# Reading an antibody interface with an Lrp/AsnC domain

The binder covers a surface made of a helix, the loop that follows it and a neighbouring helical stretch. That surface belongs to the target, an Lrp/AsnC ligand binding domain-containing protein from Actinomycetota. All structures and binding effects here come from computation, not measurement.

Target sequence: MVQAYILIQTEVGKAAAVAAEIAGSPGVLSAEDVTGPYDVIVRAEAENVDQLGKMVTSRIQETEGITRTLTCPVVHL

Starting antibody Fv, heavy (VH) and light (VL): VH: QVQLQQSGPELVKPGASVKISCKASGYDFIKYWLSWVKQRPGEGPEWIGRILPEYGITSSTGKFKDKATLTADKSSNTAYIHLSSLTSEDSAVYFCARIDKNFSLDYWGQGTTLTVSS VL: DIQMTQSPASLSASVGEAVTITCRLSENTDRYVAWYQQKQGKSPQLLVYRASNLDEGVPSRFSGSGSGTQFSLKINSLQPEDFGTYYCQHAWGSHYTFGGGTKLEIK

Computed backbone of the complex, before any changes:
């Protein structure tokens, strides 16, 4: 299993709706609307990096109201 | 206790439209995705789509994109599926089902039989 | 694009026997697979979620397993009330796909 944080910027006023929609995707552990330079922080898991990448590119990016994403894979240094 | 109560059977003519309702009780209706499933006689279930009532967000398979419209009324805790341009292929039992936190369909309505007949 | 192939399509077994139903996905994916039982004229009922977790109230003779592309439902010591049709179902992204079903007849 691999995990990542996905930082999401949304259109004005859409953070809560985007968080709720993203939370409905298998593999999403949490999706919370936040303050700061990003509007939603998603914690996600997948079996491997390829599955994580597929989740980000095909599923999360299909959500209306998202303007930018930044994917931060969890590392163990 | 979670319950999903659907509207009664429908007998309609080809080319007509129909609206099937699913009234929810026993849980926070607007916070859960609610899905619709089609099952023709002798066949397995076929997933149509889902709605999140809080925001009216929907998704559906491409097969049903032009056939089915999903809506919800937050004040009455009722979800609807609107089926248009009906043909005999639309004759089936239609179920509503709640998507739980494990991404499974944990509670189902009793089903609504739609018969499209000339 | 993920296809689900469920086998066998029908199965006949005696009370007390064990049976296994399988569901194969066209691609290696996550373990968001569920199993349902449907009695004739009734709505499906959830048995197993996330491949291997029994839903509350489901008898322990039911078990789910699998990962990657192959998932199974096993029923140990069949009871008369286990007659019905069984469906696997996969969730990915915002979409759900059902298997074709397995009709279980008990003698």
């Amino acid at each position: 299993m691999v995990q990542a944080y996905i930082l999401i910027q949304t259109e004005v006023g859409k953070a809560a709706a985007v968080a709720a929609e993203i939370a409905g995707s298998p593999g999403v552990l949490s999706a919370e609307d936040v303050t700061g330079p990003y509007d939603v922080i998603v914690r996600a898991e997948a079996e491997n990096v390829d599955q994580l990448g597929k989740m980000v590119t095909s599923r999360i990016q299909e959500t209306e109201g998202i303007t930018r994403t930044l994917t931060c894979p969890v590392v163990h240094l | 206790q979670v319950q999903l109560q659907q509207s009664g059977p429908e007998l309609v003519k080809p080319g007509a439209s129909v609206k099937i309702s699913c009234k929810a009780s026993g849980y926070d209706f607007i916070k859960y995705w609610l899905s619709w499933v089609k099952q023709r006689p002798g066949e397995g279930p076929e997933w149509i789509g889902r709605i999140l009532p809080e925001y009216g967000i929907t998704s559906s398979t491409g097969k049903f994109k032009d056939k089915a419209t999903l809506t919800a009324d937050k004040s009455s805790n009722t979800a609807y599926i609107h089926l248009s341009s009906l043909t005999s292929e639309d004759s089936a039992v239609y179920f509503c089902a709640r998507i739980d936190k494990n991404f499974s369909l944990d509670y189902w309505g009793q089903g609504t039989t739609l018969t499209v007949s000339s | 694009d993920i296809q689900m192939t469920q086998s066998p399509a029908s199965l006949s077994a005696s009370v007390g026997e064990a049976v296994t139903i399988t569901c194969r996905l066209s691609e290696n994916t996550d373990r968001y697979v569920a199993w349902y039982q449907q009695k004739q004229g009734k709505s499906p009922q959830l048995l197993v979620y996330r491949a291997s977790n029994l839903d509350e109230g489901v008898p322990s003779r039911f078990s789910g397993s699998g990962s990657g592309t192959q998932f199974s439902l096993k029923i140990n010591s069949l009871q008369p009330e286990d007659f019905g049709t069984y469906y696997c179902q996969h969730a990915w992204g915002s979409h759900y796909t059902f298997g074709g079903g397995t009709k279980l007849e008990i003698k």

Numbering runs sequentially along each chain. Binder residues are labelled heavy or light. Each candidate is made from, and compared with, the baseline, meaning the best design so far.

## The light chain beside target R59

Q: Are light D55E, G93L and S94D together likely to hurt the interaction?

A: No, they are predicted to help. Light G93 only brushes the target, whereas leucine rests against target S58 and R59, plausibly adding buried surface. Light position 94 goes from no contact to sitting near the like-charged target E62, and heavy R50 nears target R59. Light position 55 stays out of contact. The mutations share the credit and enter the baseline.

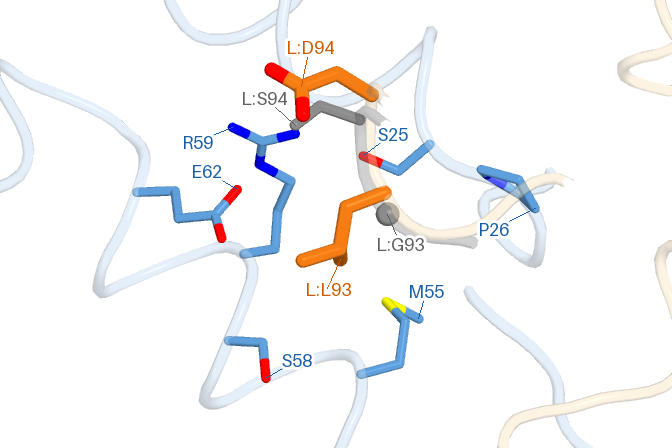
Light G93L and S94D near target S58, R59 and E62, with old side chains gray, new ones orange and target residues blue. Throughout, dashed lines are the polar contacts of just the one model drawn; only those that persist from model to model count as bonds in the text.

## Around the target's G24–G27 turn

Q: Comment on whether heavy F103N with light Y32I favours binding.

A: The pair strongly disfavours predicted binding, leaving no reliable pose. In the baseline, heavy F103 lies across target G24, S25 and P26, while light Y32 covers target P26 and G27 and hydrogen-bonds to the G27 backbone. These small residues probably suit flat rings, which both mutations remove.

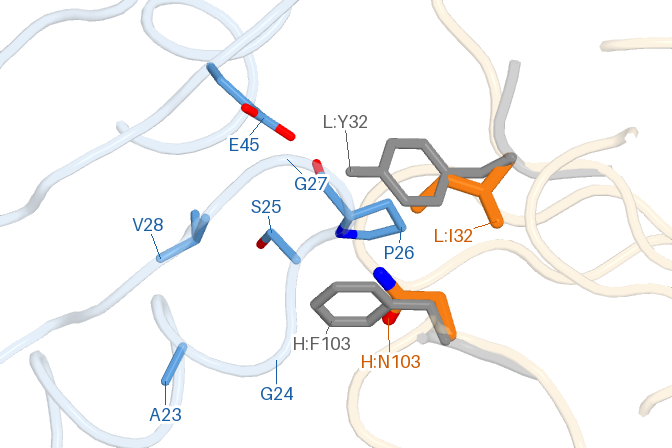
Heavy F103N and light Y32I, laid onto the earlier pose, beside target G24–G27.

Q: What happens to binding with heavy W33Y and light L93F?

A: It likely falls sharply. Heavy Y33 keeps tryptophan's contact with target G24 and adds a hydrogen bond to the target E21 backbone. Light F93 exchanges target S58 for S25 and I60 while retaining R59. The contacts do not explain the drop.

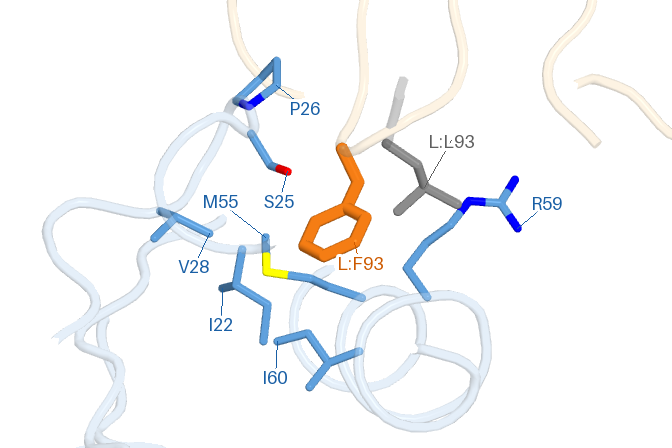
Light L93F among target S25, R59 and I60.

Q: True or false: heavy W33T, R50G and F103I would improve on the baseline.

A: False; predicted binding is far weaker, and the complex cannot be placed with confidence. All three original side chains touch target G24, with heavy R50 bonding to its backbone. Shrinking them together probably uncovers the end of the helix.

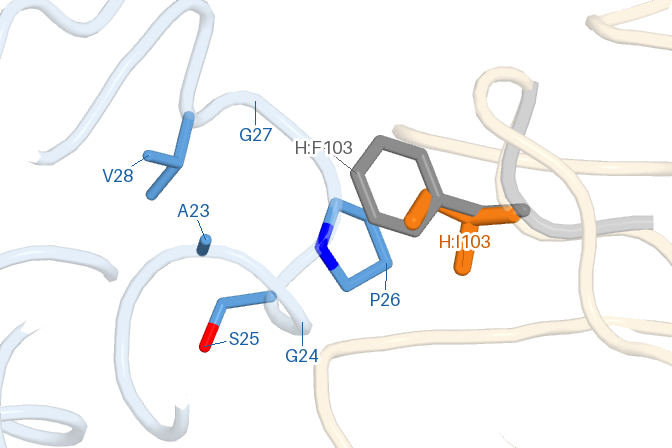
Heavy F103I, laid onto the earlier pose, beside target G24, S25 and P26.

Q: Is heavy F103R with light D30Y likely to hurt the interaction?

A: Yes, badly, and no dependable pose emerges. Replacing light D30 removes a like charge near target E47, which might seem helpful. However, heavy R103 would put a charge against the uncharged target G24–P26 turn, a possible reason for the loss.

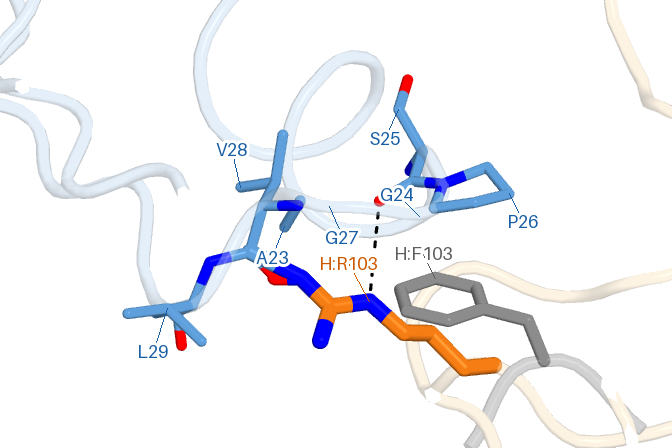
Heavy F103R beside target G24, S25 and P26.

## Light CDR-L1 and the heavy loops

Q: Comment on whether light N28P with D94T favours binding.

A: It disfavours binding in the model. Light N28 makes a backbone hydrogen bond to target Q51, which the more constrained proline only grazes. Light T94 removes the like-charge pairing with target E62, and light D30 and L93 gain contacts with target E47 and M55, respectively. The lost bond may outweigh those gains.

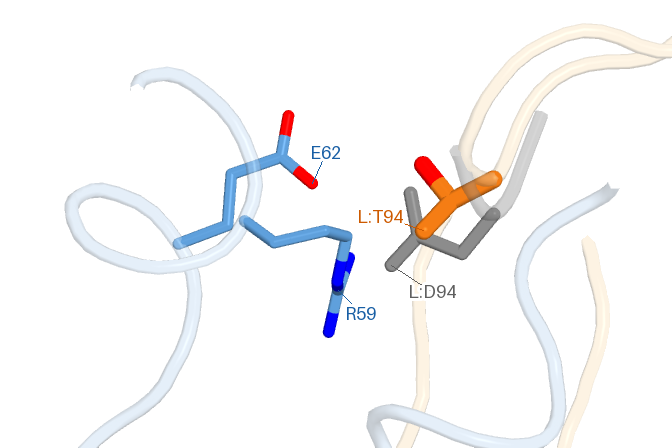
Light D94T near target R59 and E62.

Q: What happens to binding with heavy F103M and light R31I?

A: It likely goes down. Methionine still covers target G24–P26, but a flexible chain may fit less snugly than a ring. Light position 31 gives up a faint contact with target E47, to which light N28 now hydrogen-bonds. Neither mutation's effect is isolated.

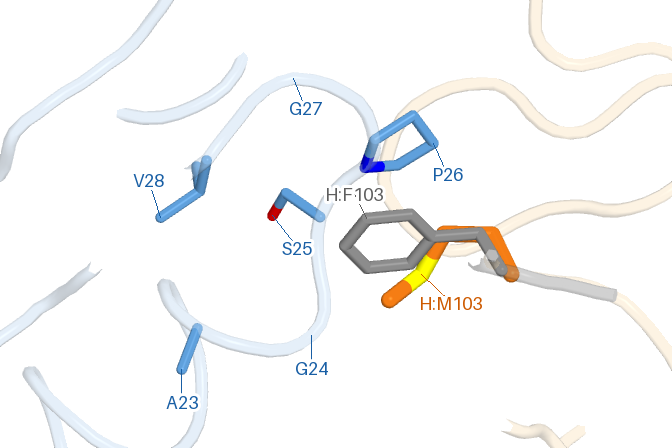
Heavy F103M against target G24, S25 and P26.

Q: True or false: heavy W33F, heavy I57Y and light Y32R would favour binding.

A: False; a large loss is predicted, with the pose unresolved. Heavy W33 and I57 sit along the helix, at target G24 and at target A17 and E21, respectively. Reshaping both while swapping light Y32's ring for a charge may disturb helix and turn at once.

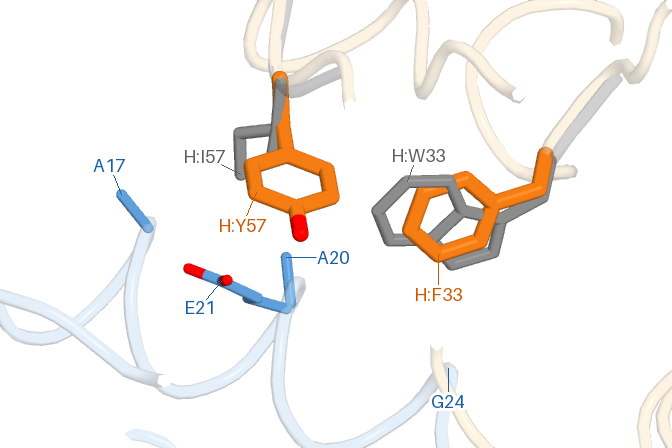
Heavy I57Y and W33F, laid onto the earlier pose, near target A17, E21 and G24.

Q: Are heavy I57Y and F103K likely to hurt the interaction?

A: Yes, severely; the model finds no convincing arrangement. Tyrosine may be too bulky where isoleucine meets target A17 and E21, and lysine brings a charge to the turn that phenylalanine covers.

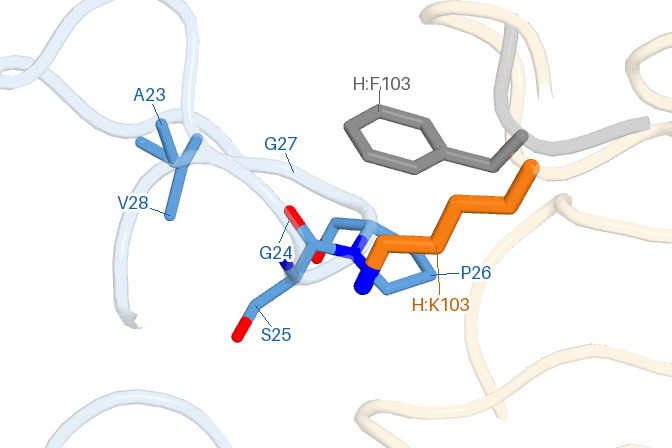
Heavy F103K, laid onto the earlier pose, beside target G24, S25 and P26.

Q: Comment on whether heavy F103L with light R31Q favours binding.

A: It heavily disfavours predicted binding, and the pose becomes uncertain. Light R31 hardly reaches target E47, so suspicion falls on heavy position 103. Hydrophobicity alone seems insufficient against target G24–P26.

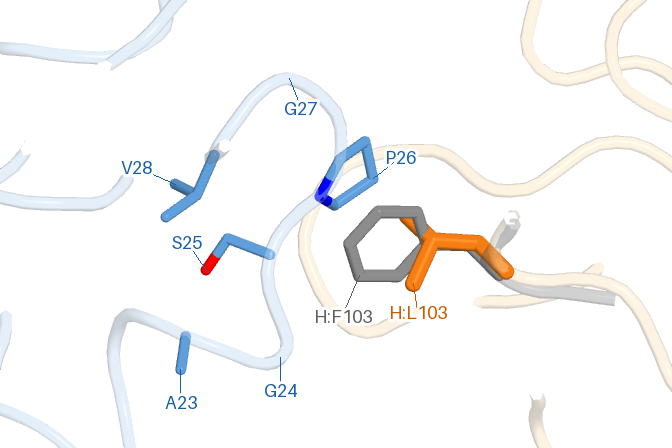
Heavy F103L beside target G24, S25 and P26.

Q: What happens to binding with heavy L52I and light Y32I?

A: It likely drops steeply, with no trustworthy pose. Isoleucine branches nearer the backbone than leucine and may fit target A20 differently. At light position 32, it offers neither a ring for target P26 nor a hydroxyl for the target G27 backbone.

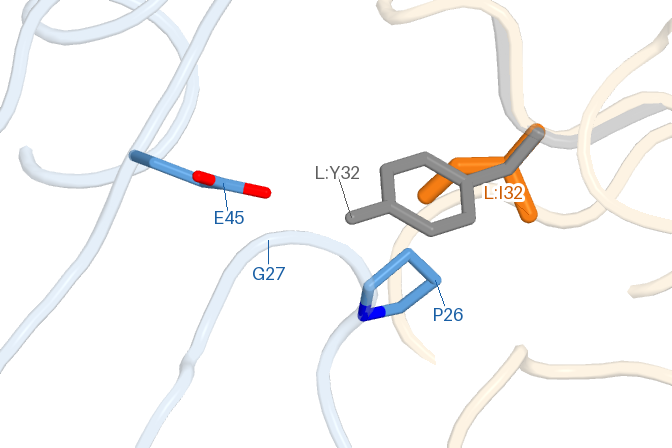
Light Y32I, laid onto the earlier pose, near target P26 and G27.

## The polar rim and the central turn

Q: True or false: light R31S with H95W would favour binding.

A: True, according to the prediction. Light S31 drops the marginal contact with target E47, while tryptophan's broad ring reaches target E62, which histidine does not steadily touch. Light N28 now nestles against target Q51, light D30 meets target A46, and light R50 forms a salt bridge with target E45. Either mutation could be responsible, and both join the baseline.

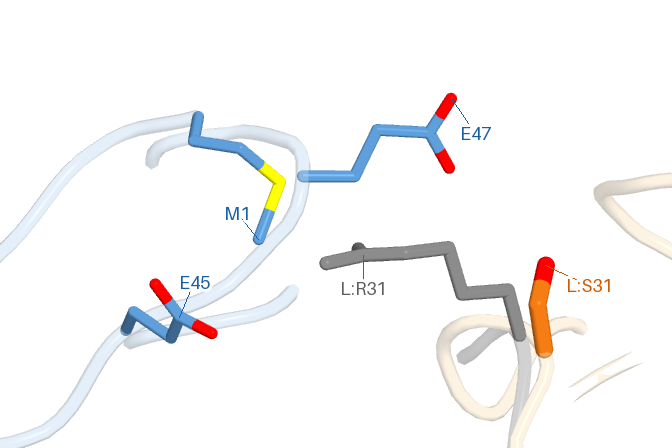
Light R31S near target E45 and E47.

Q: Are heavy R50N, light N28Q and light D94G likely to hurt the interaction?

A: Yes, greatly, and no pose is well supported. In this baseline, heavy R50 bonds to the target G24 backbone, light N28 bonds to target E47 and Q51, and light D94 forms a salt bridge with target R59. Such bonds depend on reach and charge, so all are plausibly at risk.

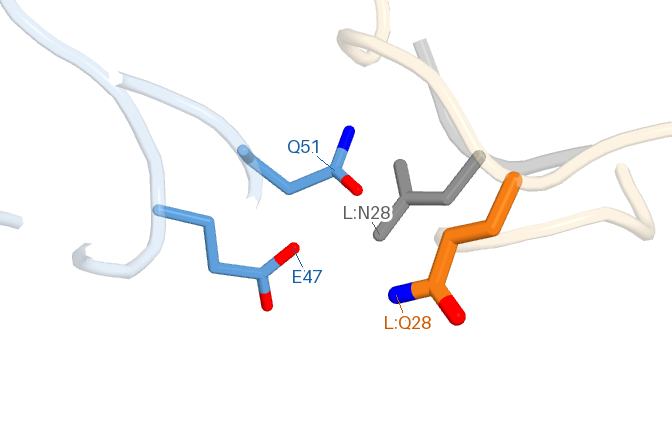
Light N28Q, laid onto the earlier pose, near target E47 and Q51.

Q: Comment on whether heavy F103Y with light W95N favours binding.

A: It strongly disfavours computed binding. Tyrosine keeps the packing on target G24–P26 and adds hydrogen bonds to the backbone of target A23, S25 and V28. Light N95 loses tryptophan's contact with target E62. That loss, or the cost of burying a hydroxyl, might outweigh the new bonds.

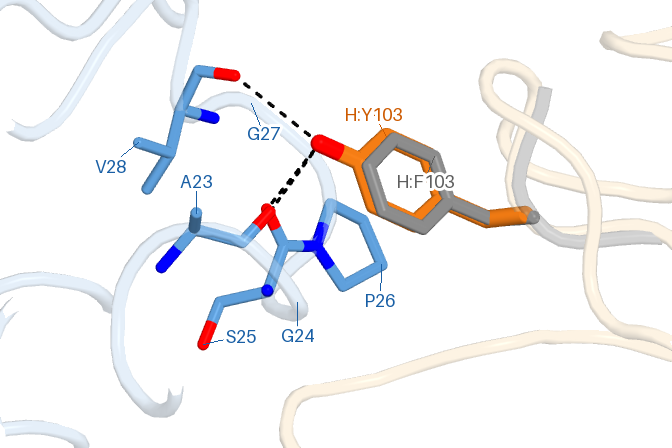
Heavy F103Y beside target A23–V28.

## Loop positions on both chains

Q: What happens to binding with heavy G56A and light T29V?

A: It likely goes up. Heavy position 56 remains out of contact, and light position 29 still only skims target Q51, so the effect may come through loop shape. Light N28 and D30 gain hydrogen bonds to target Q51, and light W92 reaches target P26. Heavy W33 and R50 lose their hold on target G24, as does light D30 on target A46. Both mutations are carried forward.

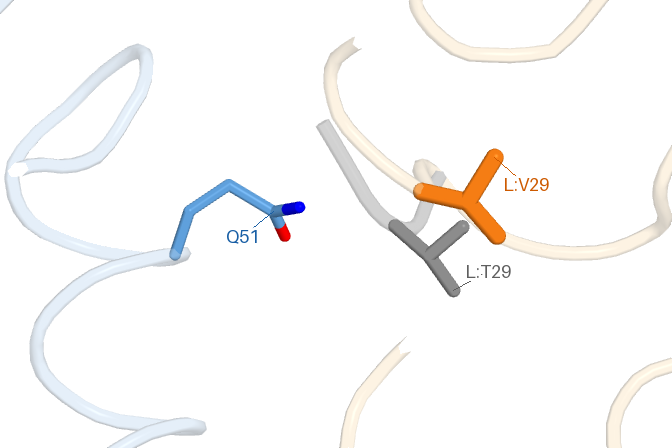
Light T29V beside target Q51.

Q: True or false: heavy L52S, light Y32F and light R50T would favour binding.

A: False; the prediction is far worse, without a credible pose. Serine offers less nonpolar surface to target A20, and phenylalanine lacks the hydroxyl for the target G27 backbone. Light R50 has no stable contact in this baseline, making the other mutations likelier causes.

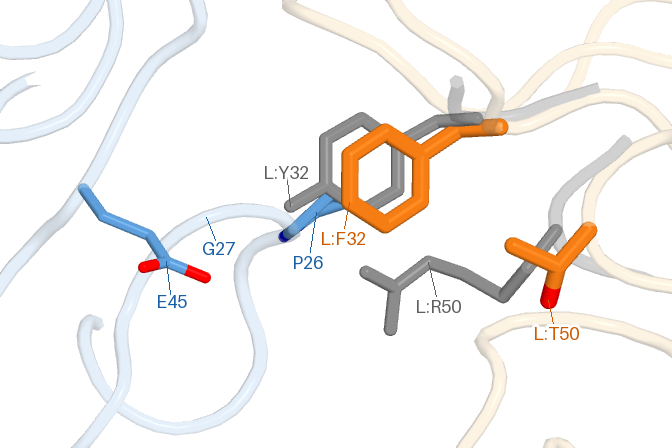
Light Y32F and R50T near target P26, G27 and E45.

Q: Are heavy A56G, light L93G and light D94S likely to hurt the interaction?

A: Yes, considerably. All three restore starting residues. Light G93 gives up leucine's packing on target M55 and R59, and light S94 loses aspartate's hydrogen bond to target S25 and salt bridge with target R59. Heavy position 56 stays clear of the target. Heavy W33 and R50 regain target G24, apparently without compensating.

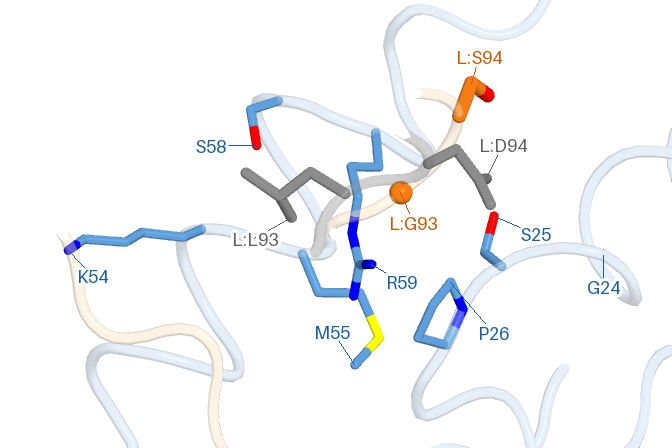
Light D94S and L93G near target S25, M55 and R59.

## What the target wants

The best design carries heavy G56A and light T29V, R31S, D55E, G93L, S94D and H95W. It has a confidently modelled interface and is predicted to bind far better than the start.

Final sequences: VH: QVQLQQSGPELVKPGASVKISCKASGYDFIKYWLSWVKQRPGEGPEWIGRILPEYAITSSTGKFKDKATLTADKSSNTAYIHLSSLTSEDSAVYFCARIDKNFSLDYWGQGTTLTVSS VL: DIQMTQSPASLSASVGEAVTITCRLSENVDSYVAWYQQKQGKSPQLLVYRASNLEEGVPSRFSGSGSGTQFSLKINSLQPEDFGTYYCQHAWLDWYTFGGGTKLEIK

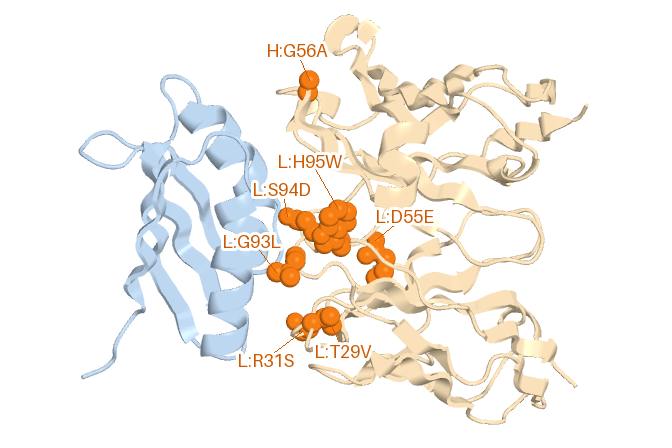
The final complex, with the target pale blue, the binder pale orange and side chains that differ from the start as orange spheres.

The predictions favour aromatic cover on the target G24–G27 turn: phenylalanine at heavy 103, and tyrosine at light 32 to reach the backbone. Along the target A16–E21 helix, they favour keeping the nonpolar surfaces of heavy W33, L52, Y55 and I57.

On the other side, they favour short hydrogen-bonding side chains, light N28 and D30, at target E47 and Q51. Light W92 and L93 supply hydrophobic bulk around target M55, and light D94 supplies a negative charge for target R59.

Every candidate replacing heavy F103, heavy W33, heavy R50, light Y32 or light N28 fares worse, although always alongside other mutations. The predictions therefore argue against replacing these residues, against stripping light 93 and 94 back to small side chains, and against assuming that an extra hydrogen bond means tighter binding.